# Substitutions at the interface of a minibinder and a Pseudovibrio protein

The target was the Activator of Hsp90 ATPase homologue 1/2-like C-terminal domain-containing protein from Pseudovibrio.

Target sequence: MITPVVKMIKVNCSPEKAFEVFTGDFSKWWPTQTHSVTAMSGGELPDVFCEQKEGGKLYEIARDGTRHDWGTIKLFQPSKALSILWHINNPESMATCVDITFEKDGEGTKVVLSHHDWEKLGEIGSTMRESYNNGWVSVFEHHFKDACDASAE

Starting minibinder sequence: SRPRILFKAVSKDGKLSIVIQKYEDDPYLYILIQDFNSDGEILLRLMIYINLDNISEEFKKNLKKVFDLLEEKGNGEQKEIVKEAWEVVDKVIN

Folding the sequences together gives this model.
Amino acid sequence: MITPVVKMIKVNCSPEKAFEVFTGDFSKWWPTQTHSVTAMSGGELPDVFCEQKEGGKLYEIARDGTRHDWGTIKLFQPSKALSILWHINNPESMATCVDITFEKDGEGTKVVLSHHDWEKLGEIGSTMRESYNNGWVSVFEHHFKDACDASAE
Amino acid sequence: SRPRILFKAVSKDGKLSIVIQKYEDDPYLYILIQDFNSDGEILLRLMIYINLDNISEEFKKNLKKVFDLLEEKGNGEQKEIVKEAWEVVDKVIN
Repeated sequence: MITPVVKMIKVNCSPEKAFEVFTGDFSKWWPTQTHSVTAMSGGELPDVFCEQKEGGKLYEIARDGTRHDWGTIKLFQPSKALSILWHINNPESMATCVDITFEKDGEGTKVVLSHHDWEKLGEIGSTMRESYNNGWVSVFEHHFKDACDASAE
Repeated sequence: SRPRILFKAVSKDGKLSIVIQKYEDDPYLYILIQDFNSDGEILLRLMIYINLDNISEEFKKNLKKVFDLLEEKGNGEQKEIVKEAWEVVDKVIN
């Protein structure tokens, strides 16, 4: 058993808005320069996308038109929950799962991210768990939170 | 800012690619490992983010295991690429 990555933040907007920032504004807040297949390959900044529906894809498109899928939305409950099968073109037998819940907390929203199923990666699961534990600090605790708080105007 | 590529290699058969990058203005080391079959389909894609300011001895050990597994499974050229990539990573994290 490999412990899930769990990140918890408080954001200064409603659950409905936080959910829309995460999905609808994905391309605006995701740190694509450092967290994309193309950029990590040494290429130029790709465009990133999130299809707002169950079965929708999160993906990037490089300047030469090359597409890399990141994940597939398993659960799409506006204002409440999102679940993403996170594979980055790996086979589904190696896919992990990212769950995000949105819960009203006073005037704002408590958002909890849980990234789990690291056992599917076998012997490399612990390493990848620690890798994403590092990556979600920048992505979730900083970029996403900042986007939510900026939207609160 | 633009990254500094510390290591980049693709095996001659196109089946293994490793890129290691560092940005001057953040504490992370970025590693992309890609493994493909003979038809060019992805067998394995690993995106690894290492916080150089906060890395545990256990993470270093587990990271070495990943490189050891890649080396063990690779052909002669791929083994050399993995060894060279690990030397770069090892120098940066230790």

All structures and changes in binding were computational predictions rather than laboratory measurements.

## The binder's sheet, loops and helix

Binding was first evaluated for p.Gln34Phe with p.Phe59Ile, which greatly weakened predicted affinity relative to the starting design, the initial incumbent. Phe34 settled against target Ser41, while binder Val19 and Leu32 lost contact with that serine. Ile59 still met target Glu130. Crowding around the serine or removal of the ring at position 59 could have been responsible.

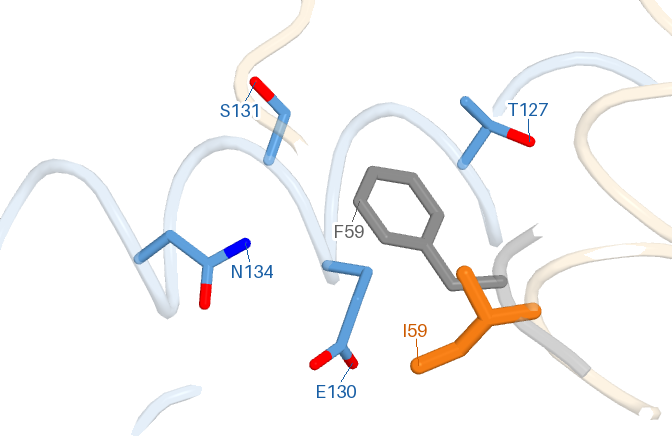
The p.Phe59Ile site, with the old side chain in gray, the new in orange, and target Thr127, Glu130, Ser131 and Asn134 in blue. Throughout, dashed lines are the polar contacts of just the one model drawn; only those that persist from model to model count as bonds in the text.

Predicted affinity following p.Asp26Gln turned out lower. The loop aspartate had only grazed target Thr34, and glutamine found no stable partner. Nearby binder Tyr28 lost its packing and hydrogen bond with target Asn134, suggesting an indirect effect through loop shape.

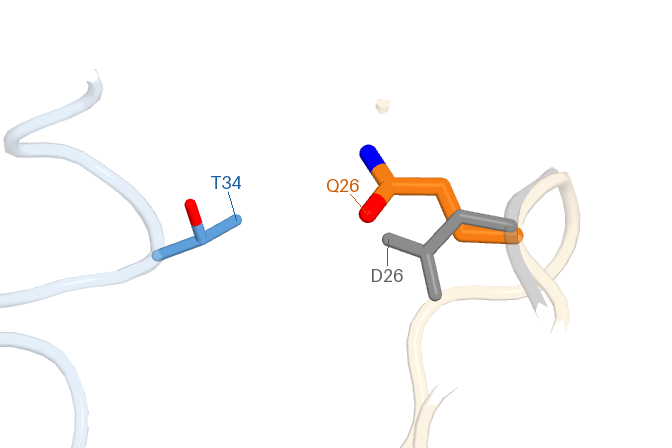
The p.Asp26Gln site beside target Thr34.

Combining p.Gln21Ile with p.Ile42Ser seemed to leave modelled affinity where it was. On strand 2, hydrogen bonds to the backbone of target Ala39 and Met40 gave way to nonpolar contact with Met40, perhaps an even exchange. Loop residue 42 lost a marginal contact with target Asn89. Neither substitution was retained.

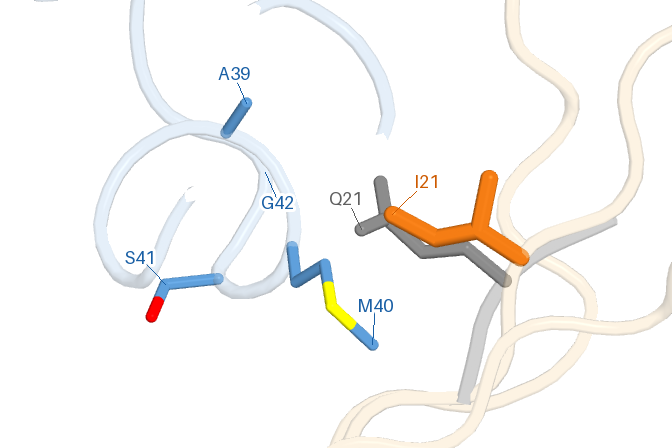
The p.Gln21Ile site with target Ala39, Met40, Ser41 and Gly42.

The computed effect of p.Leu63Lys on binding was strongly unfavorable. Lysine engaged target Thr127 more fully than leucine had, so the contacts did not explain the decline. A charge may have been poorly accommodated on this face of the binder helix.

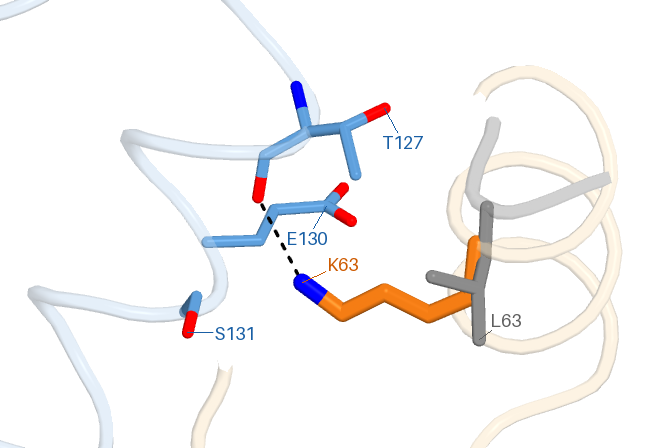
The p.Leu63Lys site with target Thr127, Glu130 and Ser131.

## Along the target helix around Ser131

For p.Ile48Tyr, predicted binding moved in neither direction, and the incumbent stood. On strand 4, isoleucine had only brushed target Met40, Met128 and Ser131; tyrosine lay against Thr127, Met128 and Ser131 and hydrogen-bonded to Thr127. Binder Asn62 and Val66 lost their contacts with that threonine, possibly cancelling the gain.

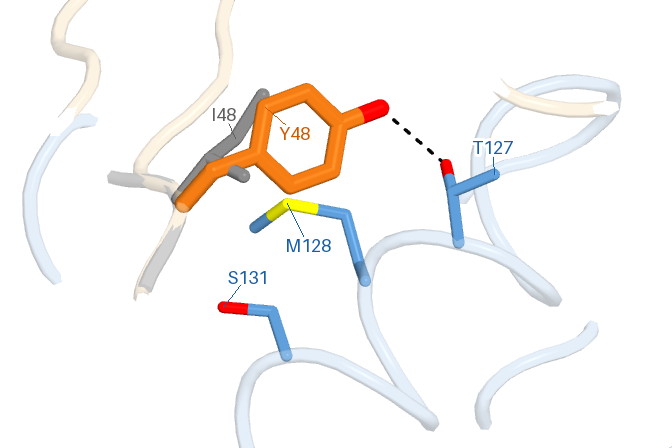
The p.Ile48Tyr site with target Thr127, Met128 and Ser131.

When evaluated at the same position, p.Ile48Gln hurt predicted binding. Glutamine reached target Thr127 and bonded to its backbone, but the binder's backbone hydrogen bonds from Tyr49 to target Asn134 and from Asn62 to target Thr127 disappeared. Lacking tyrosine's broad surface, glutamine may have offered too little compensation.

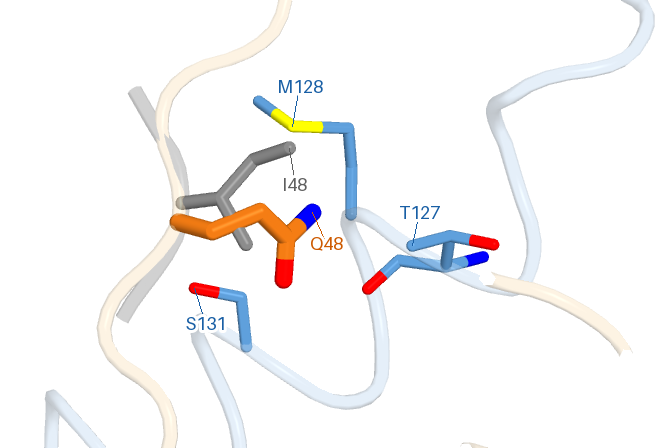
The p.Ile48Gln site with target Thr127, Met128 and Ser131.

Modelled affinity after p.Phe59Thr proved far lower. The helix phenylalanine had rested against target Glu130, which threonine scarcely reached, and binder Tyr49 lost contact with target Gly135. Both reduced bulk and the poor helix propensity of a β-branched residue were plausible causes, consistent with the earlier isoleucine mutant.

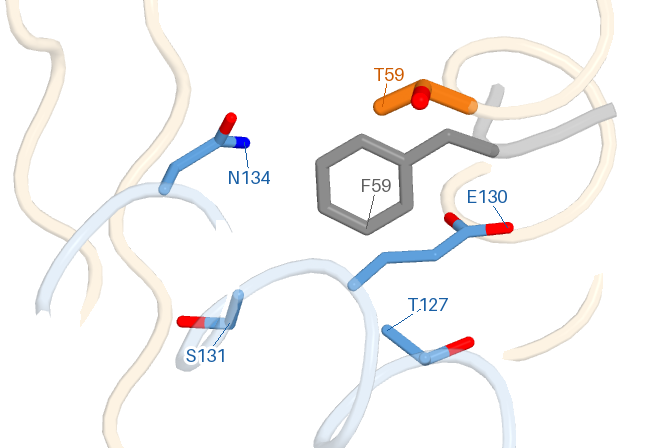
The p.Phe59Thr site with target Thr127, Glu130, Ser131 and Asn134.

The substitution p.Tyr49Phe appeared to leave predicted affinity higher, and this mutant became the incumbent. The strand 4 residue kept its contacts with target His35, Met40 and Gly135 and its backbone hydrogen bonds to Ser131 and Asn134, while adding packing against Ser131. The site apparently suited a ring without a hydroxyl, which is costly to bury unpaired. Elsewhere, binder Ile33 replaced Arg45 as a hydrogen-bond partner of target Asn89, and binder Leu43 reached target Pro91 and Met94.

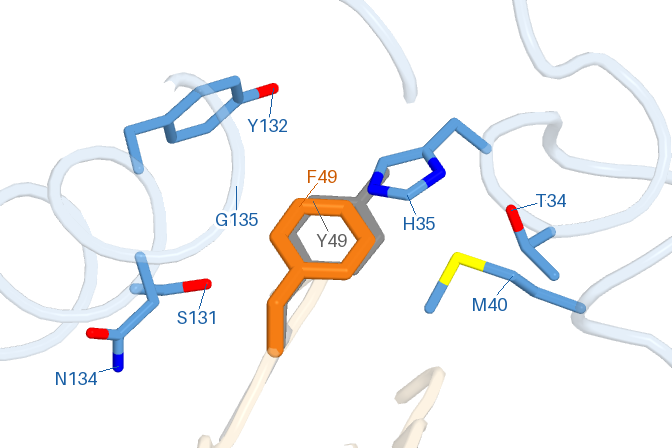
The p.Tyr49Phe site among target residues including His35, Met40, Ser131, Asn134 and Gly135.

## Around the target loop at Asn89

The predicted effect of p.Ile33Leu with p.Leu69Phe was unfavorable relative to the new incumbent. Position 33 on strand 3 lost its backbone hydrogen bond to target Asn89, and position 69 on the helix lost contact with target Glu123. Binder Leu43 also withdrew from target Pro91 and Met94. Either substitution could have caused the decline.

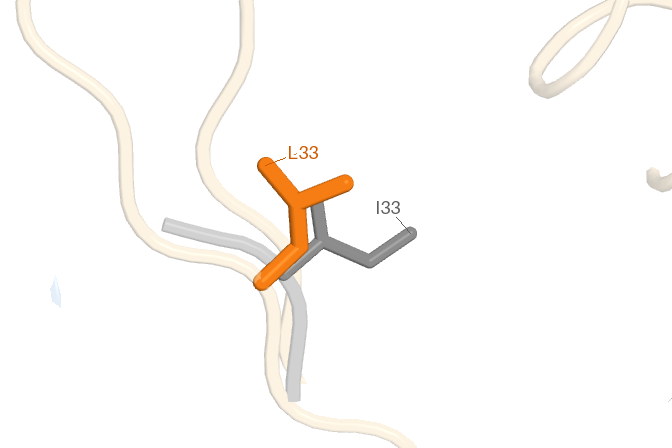
The p.Ile33Leu site, with no target residue near enough to be drawn.

With p.Ile42Val and p.Met47Leu, predicted binding moved upward, and both joined Phe49 in the incumbent. Ile42 had skimmed target Glu123, whereas Val42 lay against target Asn89. On strand 4, Leu47 gave up methionine's contacts with target Ser36, Val37 and Asn89 but kept Met40, Ile88 and the backbone bond to Ser131. Binder Arg45 now met target Val37 and hydrogen-bonded to His68, while binder Leu44 reached target Met94. The shorter leucine may have made room for the arginine, although neither substitution was tested alone.

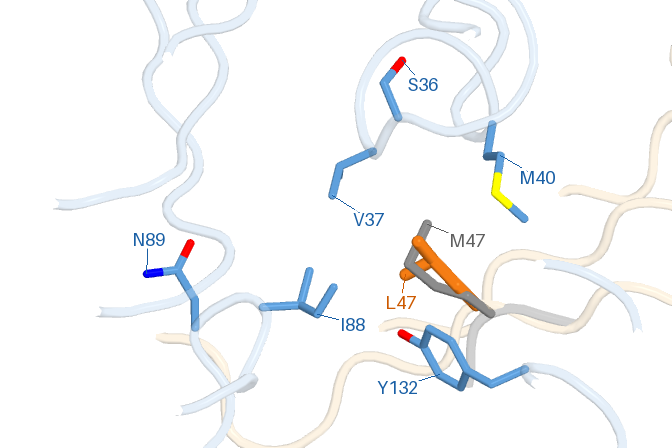
The p.Met47Leu site with target Ser36, Val37, Met40, Ile88, Asn89 and Tyr132.

## The Met40 region and the flanking contacts

Evaluation of p.Val19Glu with p.Leu32Phe showed a large loss of predicted binding. Phe32 on strand 3 preserved leucine's contacts with target Met40 and Ser41, but Glu19 on strand 2 lost valine's contact with that serine. Binder Lys8, Gln21 and Tyr23 all lost hydrogen bonds to the target backbone, as though added charge or bulk had displaced the sheet.

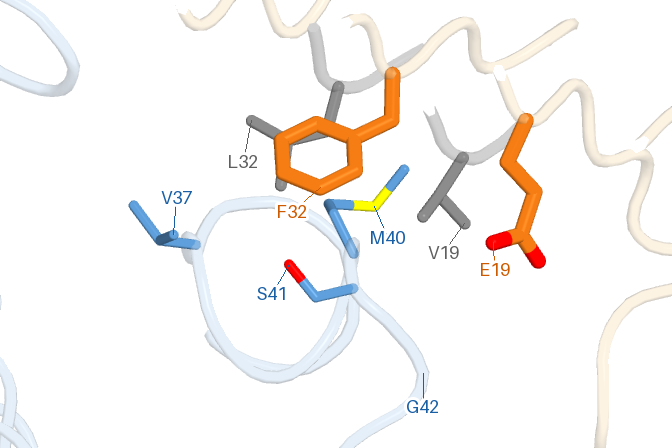
The p.Leu32Phe and p.Val19Glu sites with target Val37, Met40, Ser41 and Gly42.

Computed affinity following p.Val42Gln with p.Phe59Gln turned out much lower. Gln42 no longer held target Asn89, and binder Arg45 lost its packing on target Val37 and its bond to His68. Gln59 gained a hydrogen bond to target Glu130 but lacked the ring's contact with Thr127. The result again fitted a preference for phenylalanine at position 59, though the loop change may have contributed.

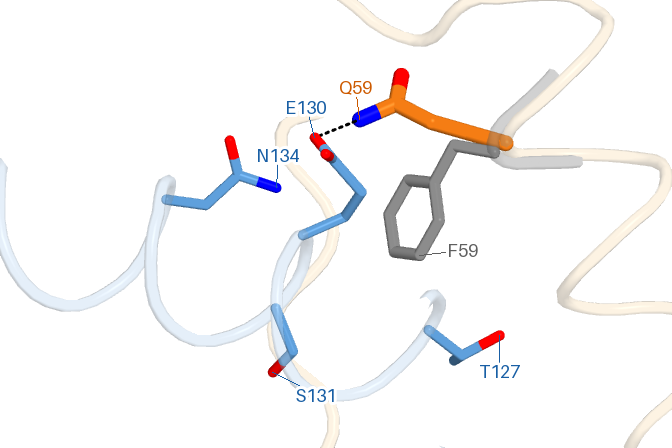
The p.Phe59Gln site with target Thr127, Glu130, Ser131 and Asn134.

Together, p.Tyr28Trp and p.Arg45Leu left expected affinity far lower. Trp28 on strand 3 touched target Asn134 as tyrosine had. Leu45 still lay against target Val37 and Ile88 but could not reproduce arginine's hydrogen bonds to His68, Asn89 and the Ile88 backbone. That loss was the likelier explanation, although the mutant did not isolate it.

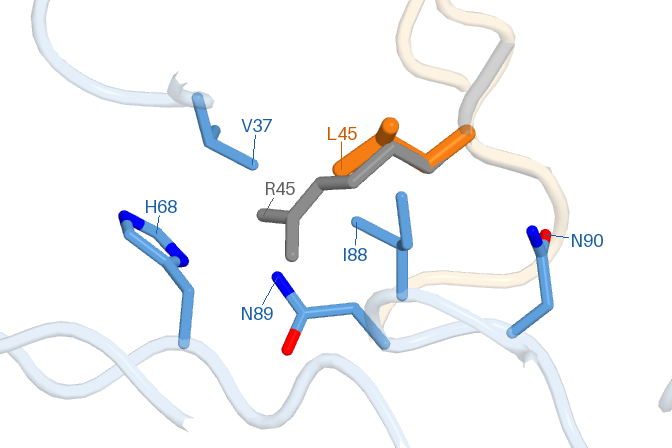
The p.Arg45Leu site with target Val37, His68, Ile88, Asn89 and Asn90.

The modelled effect of p.Val19Asn with p.Gln21Leu on binding was essentially null, and neither was kept. Asn19 maintained contact with target Ser41, while Leu21 exchanged a hydrogen bond to the backbone of target Ala39 for packing against Met40. As with isoleucine earlier, nonpolar contact seemed an adequate alternative at position 21.

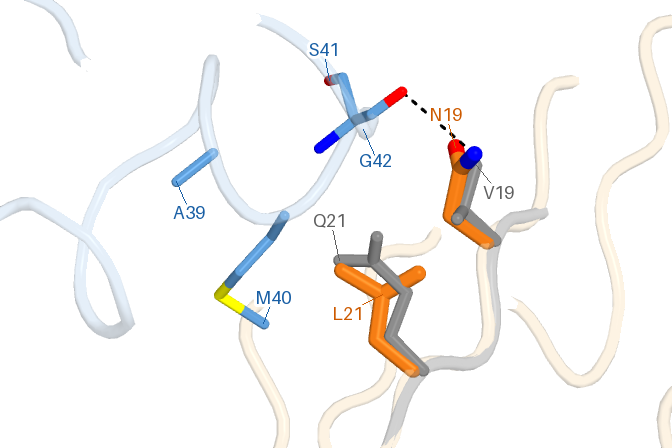
The p.Gln21Leu and p.Val19Asn sites with target Ala39, Met40, Ser41 and Gly42.

For p.Arg45Tyr with p.Leu47Tyr, predicted binding moved sharply downward. Tyr45 touched target Val37 and Asn89 without arginine's side-chain hydrogen bonds, and Tyr47 kept target Met40 but lost Ile88. Two rings side by side on strand 4 may have been too bulky, but their effects could not be separated.

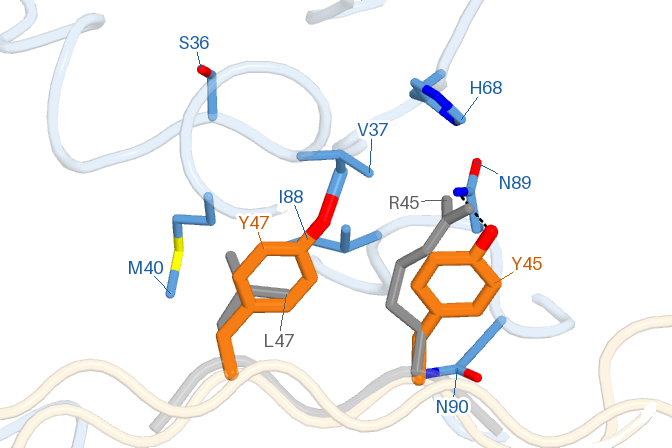
The p.Arg45Tyr and p.Leu47Tyr sites among target residues including Val37, Met40, His68, Ile88 and Asn89.

Binding was evaluated for p.Tyr30Arg, which severely reduced predicted affinity. Arginine preserved this strand 3 position's contacts with target Thr34 and Met40, yet binder Lys8 and Val19 lost their interactions with target Ser41, and binder Gln21 its bond to target Ala39. A flexible, charged chain was probably a poor replacement for a ring beside methionine.

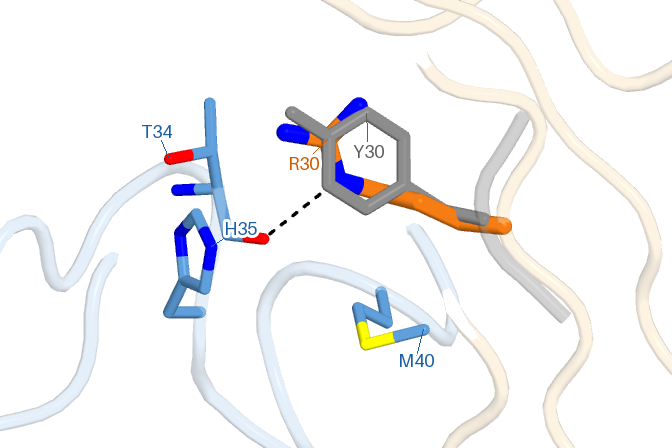
The p.Tyr30Arg site with target Thr34, His35 and Met40.

Predicted affinity following p.Val19Asn alone was about unchanged, so the incumbent remained. Like valine, asparagine rested against target Ser41. Binder Lys8 lost its hydrogen bond to that residue's backbone, perhaps offset by new contacts from binder Gln21 and Tyr30 to target Met40 and His35, respectively.

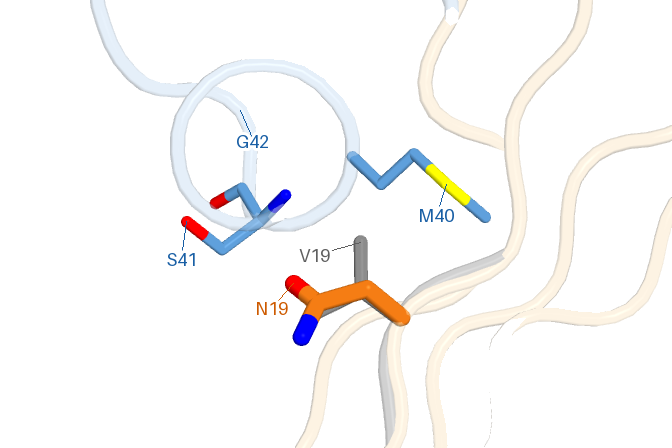
The p.Val19Asn site with target Met40, Ser41 and Gly42.

## The interface as a whole

The best design carried p.Ile42Val, p.Met47Leu and p.Tyr49Phe. It had a confidently modelled interface and was predicted to bind far better than the starting design.

Final sequence: SRPRILFKAVSKDGKLSIVIQKYEDDPYLYILIQDFNSDGEVLLRLLIFINLDNISEEFKKNLKKVFDLLEEKGNGEQKEIVKEAWEVVDKVIN

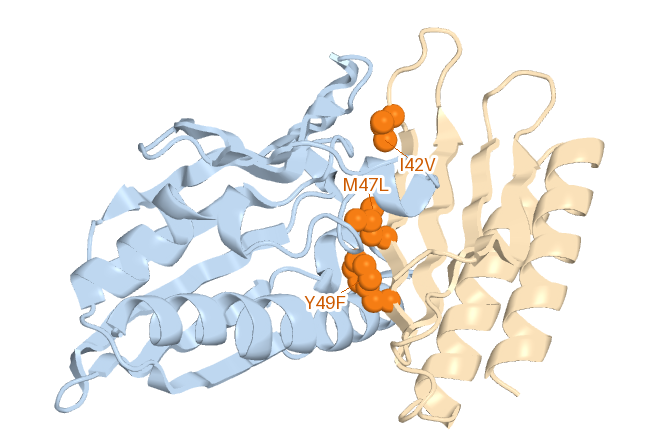
The final complex, with the target in pale blue, the binder in pale orange and the substituted side chains as orange spheres.

The predictions favored a binder whose strand 4 made backbone hydrogen bonds to target Asn90, Ser131 and Asn134. On that strand they preferred phenylalanine to tyrosine at position 49, against target His35, Met40 and Gly135. Paired substitutions suggested, less directly, a hydrogen-bonding arginine at binder position 45, accompanied by aliphatic leucine at 47 and valine at 42. Aromatic rings were also favored at binder position 30, over target Thr34 and Met40, and at position 59, against target Thr127 and Glu130.

The models tolerated valine or asparagine at binder position 19, glutamine or an aliphatic residue at 21, and tyrosine at 48. They disfavored positive charge at 30 or 63, smaller residues at 59, glutamine at 26 or 48, and the combinations of Glu19 with Phe32, Leu33 with Phe69, and Tyr45 with Tyr47. An added hydrogen bond did not by itself raise predicted affinity when established contacts were lost alongside it.